The starting design is a 94-residue minibinder that meets its target, an oxidoreductase, mainly through one strand and one long helix. The strand pairs with a target loop, backbone to backbone, while the helix lies across a broad neighbouring surface.

Target sequence: MNQKVVVVTGCTEGGIGYHLAKEFAQNNCRVFATARRVEAIGDVEALGMEKVHLDVANKESIQTAIEQIVEKAGRIDILVNNAAIHSVGAIADVDLGQVRRAIETNVIGVLAMSQAVIPLMAAQGGGKIVNIGSIVGYLPLPWAGIYSMTKAALSSFSDTMRIEVKPFNIDVIVVTPDVIPSHPRPLLSSISQEQSNPTSTSPARRRRPSH

Starting binder sequence: MSKELTVDVKIPPFTVVKNGVDVDVEVDFTAKVEGNDPDELYNNYMEKFKENVDDLAKELSKDTGISEEGLKVVLTMRATEAILAELMYLESNE

Folding the sequences together gives this model.
Amino acid sequence: MNQKVVVVTGCTEGGIGYHLAKEFAQNNCRVFATARRVEAIGDVEALGMEKVHLDVANKESIQTAIEQIVEKAGRIDILVNNAAIHSVGAIADVDLGQVRRAIETNVIGVLAMSQAVIPLMAAQGGGKIVNIGSIVGYLPLPWAGIYSMTKAALSSFSDTMRIEVKPFNIDVIVVTPDVIPSHPRPLLSSISQEQSNPTSTSPARRRRPSH
Amino acid sequence: MSKELTVDVKIPPFTVVKNGVDVDVEVDFTAKVEGNDPDELYNNYMEKFKENVDDLAKELSKDTGISEEGLKVVLTMRATEAILAELMYLESNE
Repeated sequence: MNQKVVVVTGCTEGGIGYHLAKEFAQNNCRVFATARRVEAIGDVEALGMEKVHLDVANKESIQTAIEQIVEKAGRIDILVNNAAIHSVGAIADVDLGQVRRAIETNVIGVLAMSQAVIPLMAAQGGGKIVNIGSIVGYLPLPWAGIYSMTKAALSSFSDTMRIEVKPFNIDVIVVTPDVIPSHPRPLLSSISQEQSNPTSTSPARRRRPSH
Repeated sequence: MSKELTVDVKIPPFTVVKNGVDVDVEVDFTAKVEGNDPDELYNNYMEKFKENVDDLAKELSKDTGISEEGLKVVLTMRATEAILAELMYLESNE
């Protein structure tokens, strides 16, 4: 049986990437959970996931990780760009070196990962790129201005990339986990619904507590 | 009566750039909370987090040199993401 092959960046245990990776694995996907420090991912092999070292700010690391995954699985169906770092400071004072490092991971790293997988997905006949955004990319938050700036950049280039790669049957979506704080939607269902009309979603795994 | 739910949520480590260098920050905060629905779980978790954020930020500021006010913002973002990720996972497995 052909499994969908999923790559998730930034899979530190307990984070959004980690939980998404677990959910994909529980839905019969072959999941490559990636992080700069593979030990930070936790013991996920019992769930059928495979751990891969990946620093999205490092071109050679990207190449090595993609080659390793393709050697093992032959394809990449879904890329989840979740890896990110914080830059803390007031806009008037923040060290520009910090700004450059945040841009390198949160913006350029996502672009580089996308560039690495798009030719492969096009040759396969399609794929999906999921970029984990944040509401702070649209709302001001003191001390987090650089992080917010990088998330706004992510949303902007994702919209353009979506148009550009549509002819290759590649979907690009931005997921903002903090949009529905009272009744969070399952992230996997959100990814599925973006590809199609909401009424044609996969079987419901959604539960909403009454109240 | 609805079924009582329990979650035990740790704020995961995160990376902060300081003086041009990436610093991996370990956060010593986990809270186990109970509630009848996800909204109650979220509120109870964030309440416990808010009781601790000042001390967490103070300790991390000593370790990293980053301002306490800036760390409170990042820690709040991380706590919010951690509990929401756990609640989204819980709903998906229903």

Every structure and ranking here is a prediction model's reading of the interface, and none is a laboratory measurement.

On the binder's second strand, Thr15 and Val17 form backbone hydrogen bonds with target His86. On its third, Asp22 and Asp24 make salt bridges to target arginines. The long second helix passes target Trp143, Leu141, Ile16 and His19 on its way to target Gln26. Each design is compared with the parent sequence, the best found up to that point.

The first design is Asn93Gln + Glu94Gln, at the binder's C-terminus. Asn93 only grazes target Gln26, and Glu94 forms a salt bridge with target Arg207. The design ranks higher and becomes the parent sequence. Gln93 hydrogen-bonds to target Gln26, while Gln94 has no lasting contact. The extra methylene probably brings the amide at 93 within reach, although neither replacement is tested alone.

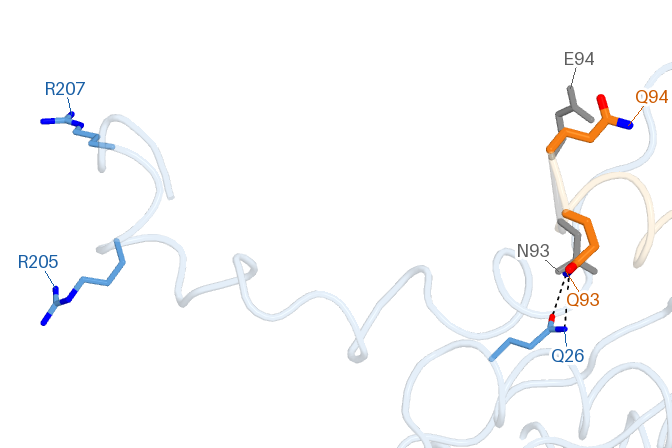
Asn93Gln + Glu94Gln with target Gln26, Arg205 and Arg207; old side chains are gray, new ones orange and target residues blue. These views use one predicted model apiece and draw its polar contacts as dashes; some don't hold up in repeat predictions, and the text doesn't count them.

Leu84Ile alters a residue of the long helix that rests against target Asp178 and Ile180. The ranking is essentially unchanged, and the parent sequence stays. Isoleucine keeps both contacts, suggesting that either branching pattern fits, though binder Glu26 loses a salt bridge to target Arg37.

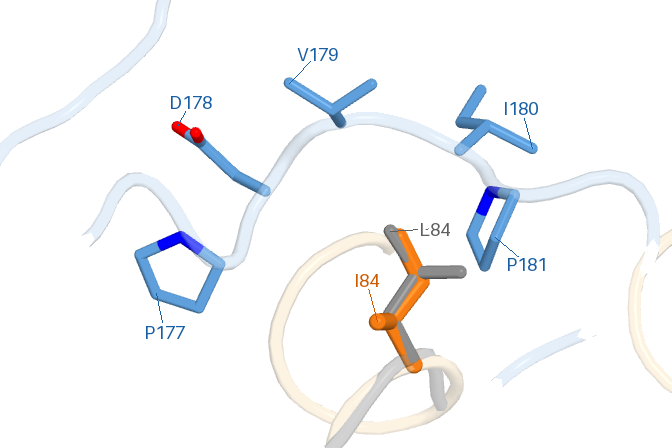
Leu84Ile beside target residues Pro177 to Pro181.

Asp24Leu + Ala82Leu introduces two leucines. Asp24, on the third strand, pairs with target Arg36 and Arg37, while Ala82, in the long helix, brushes target Gly14. This design ranks far lower, and the model cannot place it reliably. Leucine cannot balance the arginines' charge, and a larger residue at 82 may crowd the target loop; either could be responsible.

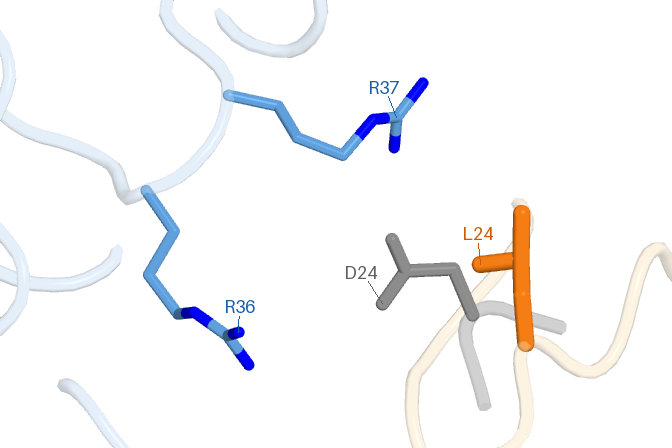
Asp24Leu with target Arg36 and Arg37.

Val73Ile + Ser92Asn changes both ends of the long helix. Val73 lies against target Leu141 and Trp143, and Ser92 against target Glu23 and Pro186. The pair ranks lower. Both new residues keep those partners, and Asn92 adds a hydrogen bond to target Glu23, but binder Met88 loses contact with target Arg185. The larger side chains may shift the helix, and an added hydrogen bond evidently does not guarantee a gain.

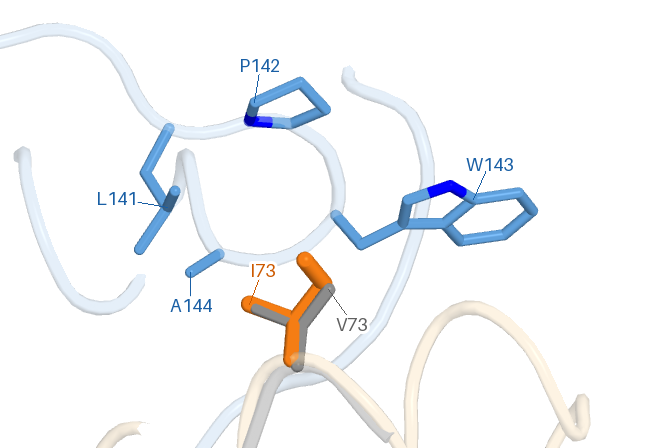
Val73Ile with target Leu141, Pro142, Trp143 and Ala144.

Next comes Val17Lys + Glu86Asp. Val17 nestles among target Ile85, Gln98 and Arg101, and Glu86, in the long helix, hydrogen-bonds to target His19. The result ranks far lower, with no dependable binding arrangement. Lysine would bring a positive charge into a close-packed site beside an arginine, a plausible cause, though the shorter acid at 86 may contribute.

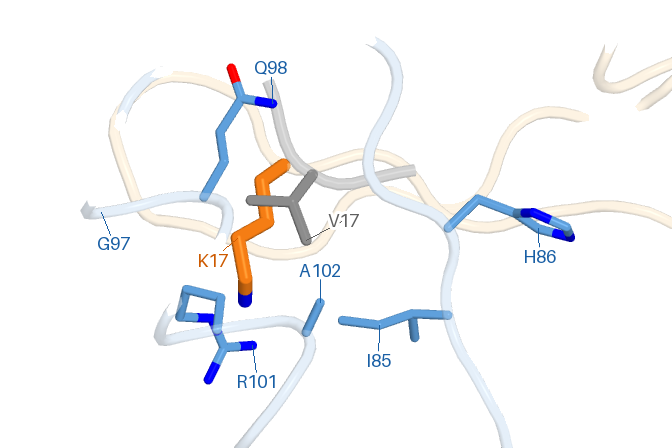
Val17Lys, laid onto the earlier design's pose, with target Ile85, His86, Gln98 and Arg101.

In Asp22His + Tyr42Leu, the third strand gives up an aspartate that bridges target Arg36 and Arg101, and the first helix a tyrosine that touches target Ile180. It ranks far below the parent sequence, and its position on the target is uncertain. Histidine is a poor substitute for a carboxylate between arginines, but the loss of the aromatic ring could matter too.

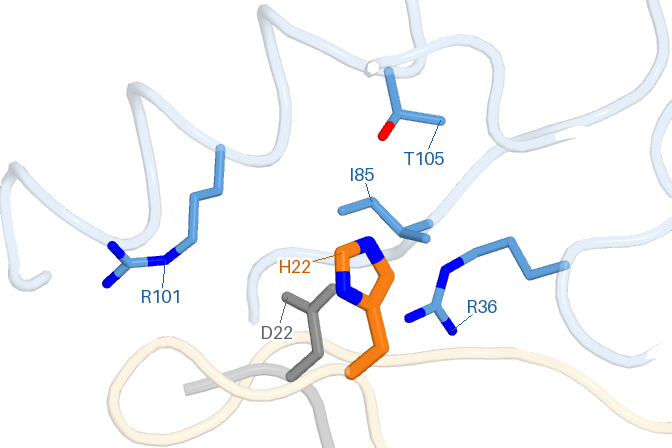
Asp22His with target Arg36, Ile85, Arg101 and Thr105.

Glu81Tyr + Leu84Ile acts on the middle of the long helix. Glu81 sits near the like charge of target Asp178, and Leu84 contacts target Asp178 and Ile180. The design ranks about level, so neither replacement is kept. Tyr81 hydrogen-bonds to target Ser134 and Ile84 touches target Asp178 and Pro181, while binder Met88 leaves target Arg185. Relieving the apparent repulsion brings no net benefit, perhaps because it is weak.

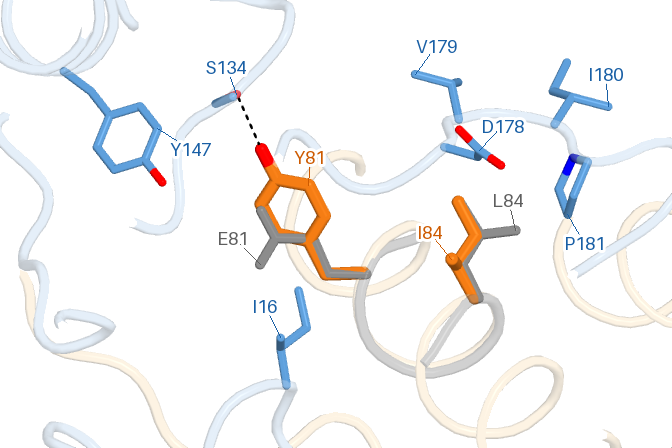
Glu81Tyr + Leu84Ile with target Ser134, Asp178, Ile180 and Pro181.

Val17Ile adds one carbon to the strand residue held by target Ile85, Gln98 and Arg101. On its own, it ranks lower. Isoleucine retains those contacts and the backbone hydrogen bonds and also reaches target Ala102, but binder Tyr42 and Leu84 both lose target Ile180. The site seems to gain nothing from extra bulk, which may slightly reposition the binder.

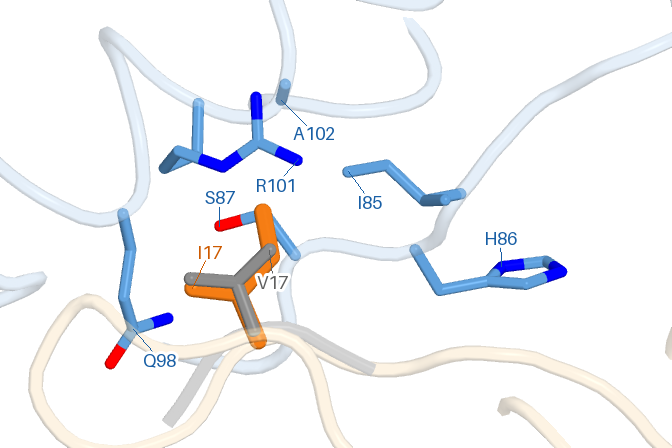
Val17Ile with target Ile85, His86, Gln98, Arg101 and Ala102.

Arg78Glu reverses the charge of a long-helix residue lying against target His86. This replacement ranks higher and enters the parent sequence. Glu78 forms a hydrogen bond with the histidine, the same residue whose backbone pairs with the binder strand. A carboxylate is a good acceptor for an imidazole NH, which probably explains the gain.

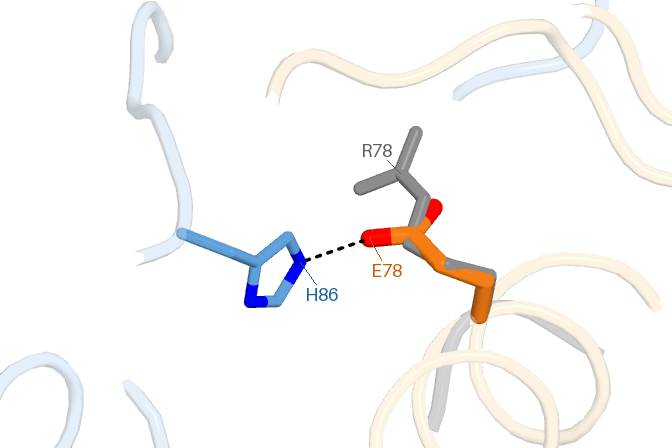
Arg78Glu with target His86.

Glu86Ser shortens the helix side chain that hydrogen-bonds to target His19. The ranking holds steady, and the parent sequence is retained. Serine makes a hydrogen bond to the same histidine, so neither length nor negative charge appears essential here.

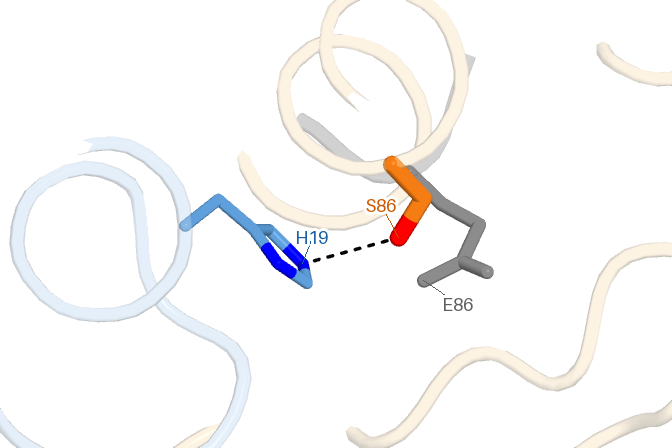
Glu86Ser with target His19.

Asp39Glu + Glu78Phe involves both helices. Asp39 touches target Ser182 and forms a salt bridge with target Arg207, while Glu78 holds its hydrogen bond to target His86. The combination ranks far lower and yields no trustworthy pose. Phenylalanine cannot make that bond and adds bulk beside the strand pairing. It is the more drastic change, but the longer acid at 39 cannot be excluded.

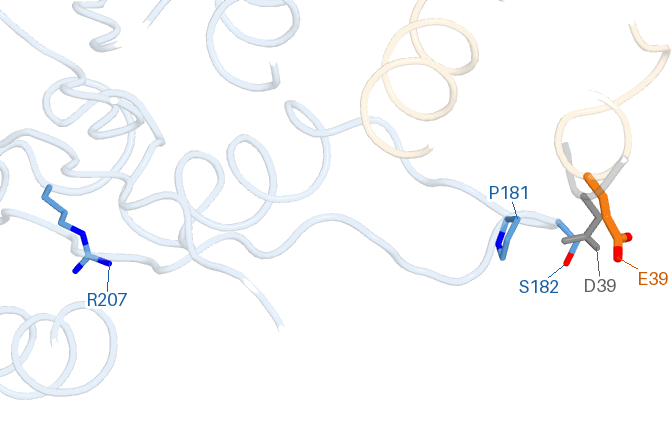
Asp39Glu with target Pro181, Ser182 and Arg207.

In Asp22Gln + Tyr42Asp, the outgoing aspartate has a salt bridge to target Arg101, and the tyrosine has no persistent target contact in the present parent sequence. The design ranks lower. Gln22 rests against target Ile85, with no salt bridge, and Asp42 touches target Pro181. Both designs that remove the charge at 22 fall, which suggests it matters, but both also replace Tyr42.

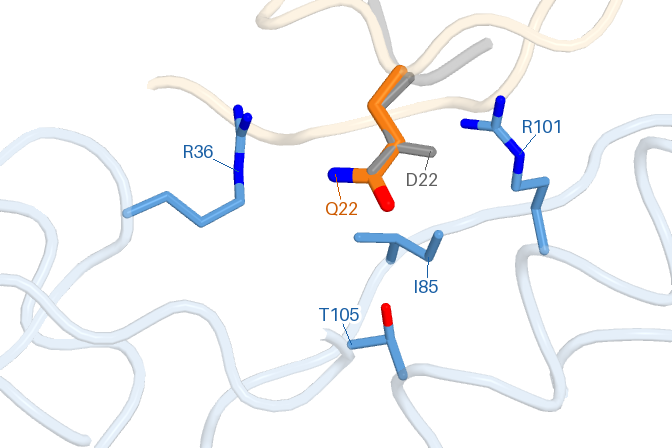
Asp22Gln with target Arg36, Ile85, Arg101 and Thr105.

Pro38Tyr + Glu86Ser replaces a first-helix proline touching target Pro184, together with the glutamate bonded to target His19. Ranking higher, this design becomes the parent sequence. Tyr38 spreads across target Ser182 and Pro184, Ser86 makes only slight contact with target His19, and binder Glu81 gains a hydrogen bond to target Ser134. Since Glu86Ser alone was neutral, the tyrosine is the likely source of the gain; aromatic rings pack well against proline.

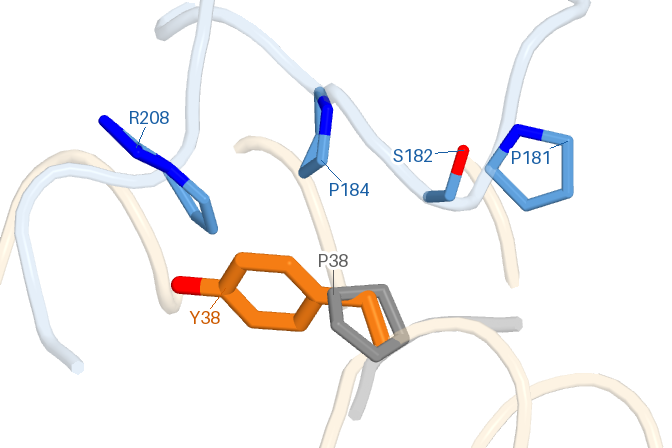
Pro38Tyr with target Pro181, Ser182, Pro184 and Arg208.

Val17Ile + Leu84Ile combines two earlier replacements. Val17 still sits among target Ile85, Gln98 and Arg101, while Leu84 now touches target Pro181. The design ranks on a par with the parent sequence, which stays. Ile17 again reaches target Ala102 but loses the backbone hydrogen bond to target Gln98, and Ile84 moves to target Asp178. The contacts do not explain why Ile17 is tolerated this time.

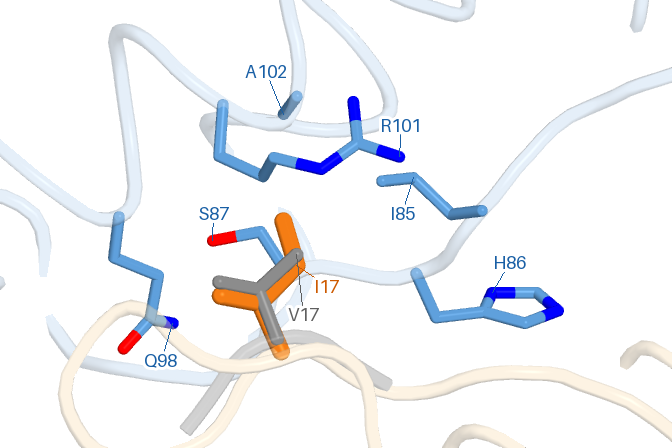
Val17Ile with target Ile85, His86, Gln98, Arg101 and Ala102.

Pro12Lys changes the binder loop just before the pairing strand, where proline lies against target Thr12, Gly14 and Gly15. This single replacement ranks far lower. Lysine touches the same three residues, and binder Glu81 loses its bond to target Ser134. Such modest contact changes hardly account for the drop. Proline's ring may be needed to hold the loop's shape against this glycine-rich surface.

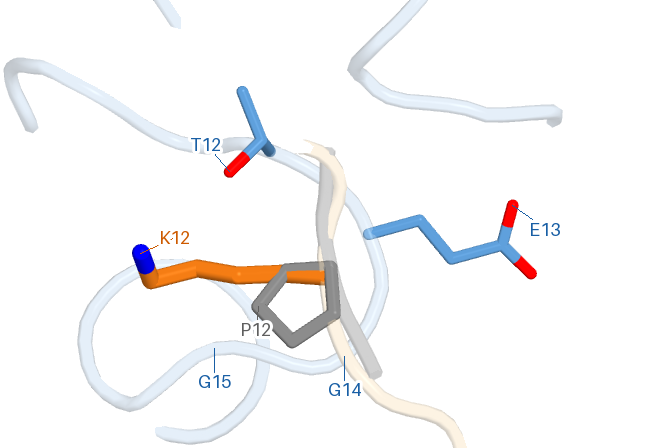
Pro12Lys with target Thr12, Glu13, Gly14 and Gly15.

Val16Ile + Val17Ile enlarges neighbouring strand residues, the first touching target His86 and the second target Ile85, Gln98 and Arg101. The pair ranks far lower. Ile16 contacts target Val88 instead, and Ile17 reaches target Ala102 but lacks the backbone bond to target Gln98. Binder Asp39 also loses its hold on target Ser182. Ile17 cost less in its other appearances, so Ile16, or the combined bulk, probably disturbs the strand's fit.

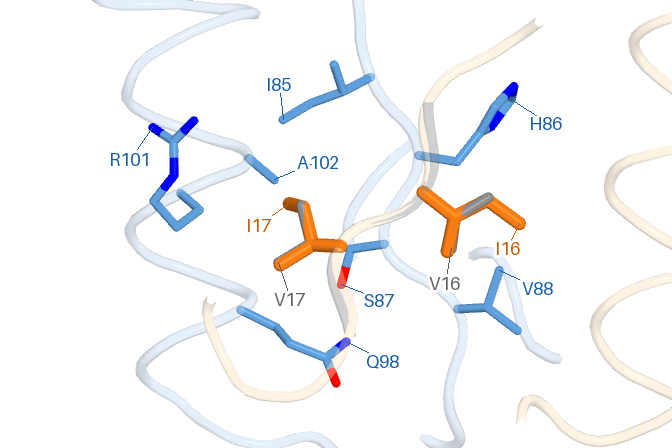
Val16Ile + Val17Ile with target Ile85, His86, Val88, Gln98 and Ala102.

The best design overall is the one produced by Pro38Tyr + Glu86Ser, which also carries Arg78Glu and Asn93Gln + Glu94Gln. It ranks far higher than the starting design, and its interface is predicted with confidence.

Final binder sequence: MSKELTVDVKIPPFTVVKNGVDVDVEVDFTAKVEGNDYDELYNNYMEKFKENVDDLAKELSKDTGISEEGLKVVLTMEATEAILASLMYLESQQ

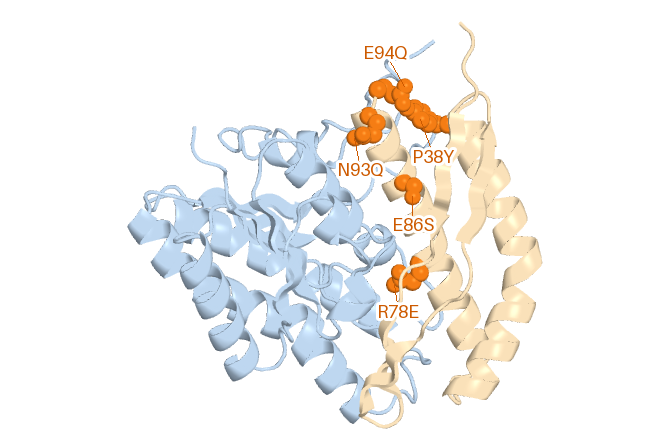
The whole final complex, with the target pale blue, the binder pale orange and the side chains that differ from the start as orange spheres.

For this target, the predictions favor a binder strand that pairs with the backbone of target His86, with compact valines at binder positions 16 and 17 and proline at 12. They favor glutamate at binder position 78 to hydrogen-bond with that histidine. Aspartates at binder positions 22 and 24 appear to suit target Arg101, Arg36 and Arg37, although neither was replaced alone. On similar evidence from paired replacements, tyrosine at binder position 38 suits target Ser182 and Pro184, and glutamine at 93 suits target Gln26.

The long helix supplies further packing, with binder Met77 against target Val136, Leu141 and Tyr147, and binder Met88 and Tyr89 nearer its end, though these were never varied. There is some latitude at binder positions 81, 84 and 86. The predictions argue against lysine at binder position 12, extra bulk or positive charge on the pairing strand, and removal of the acids facing the target's arginines and His86.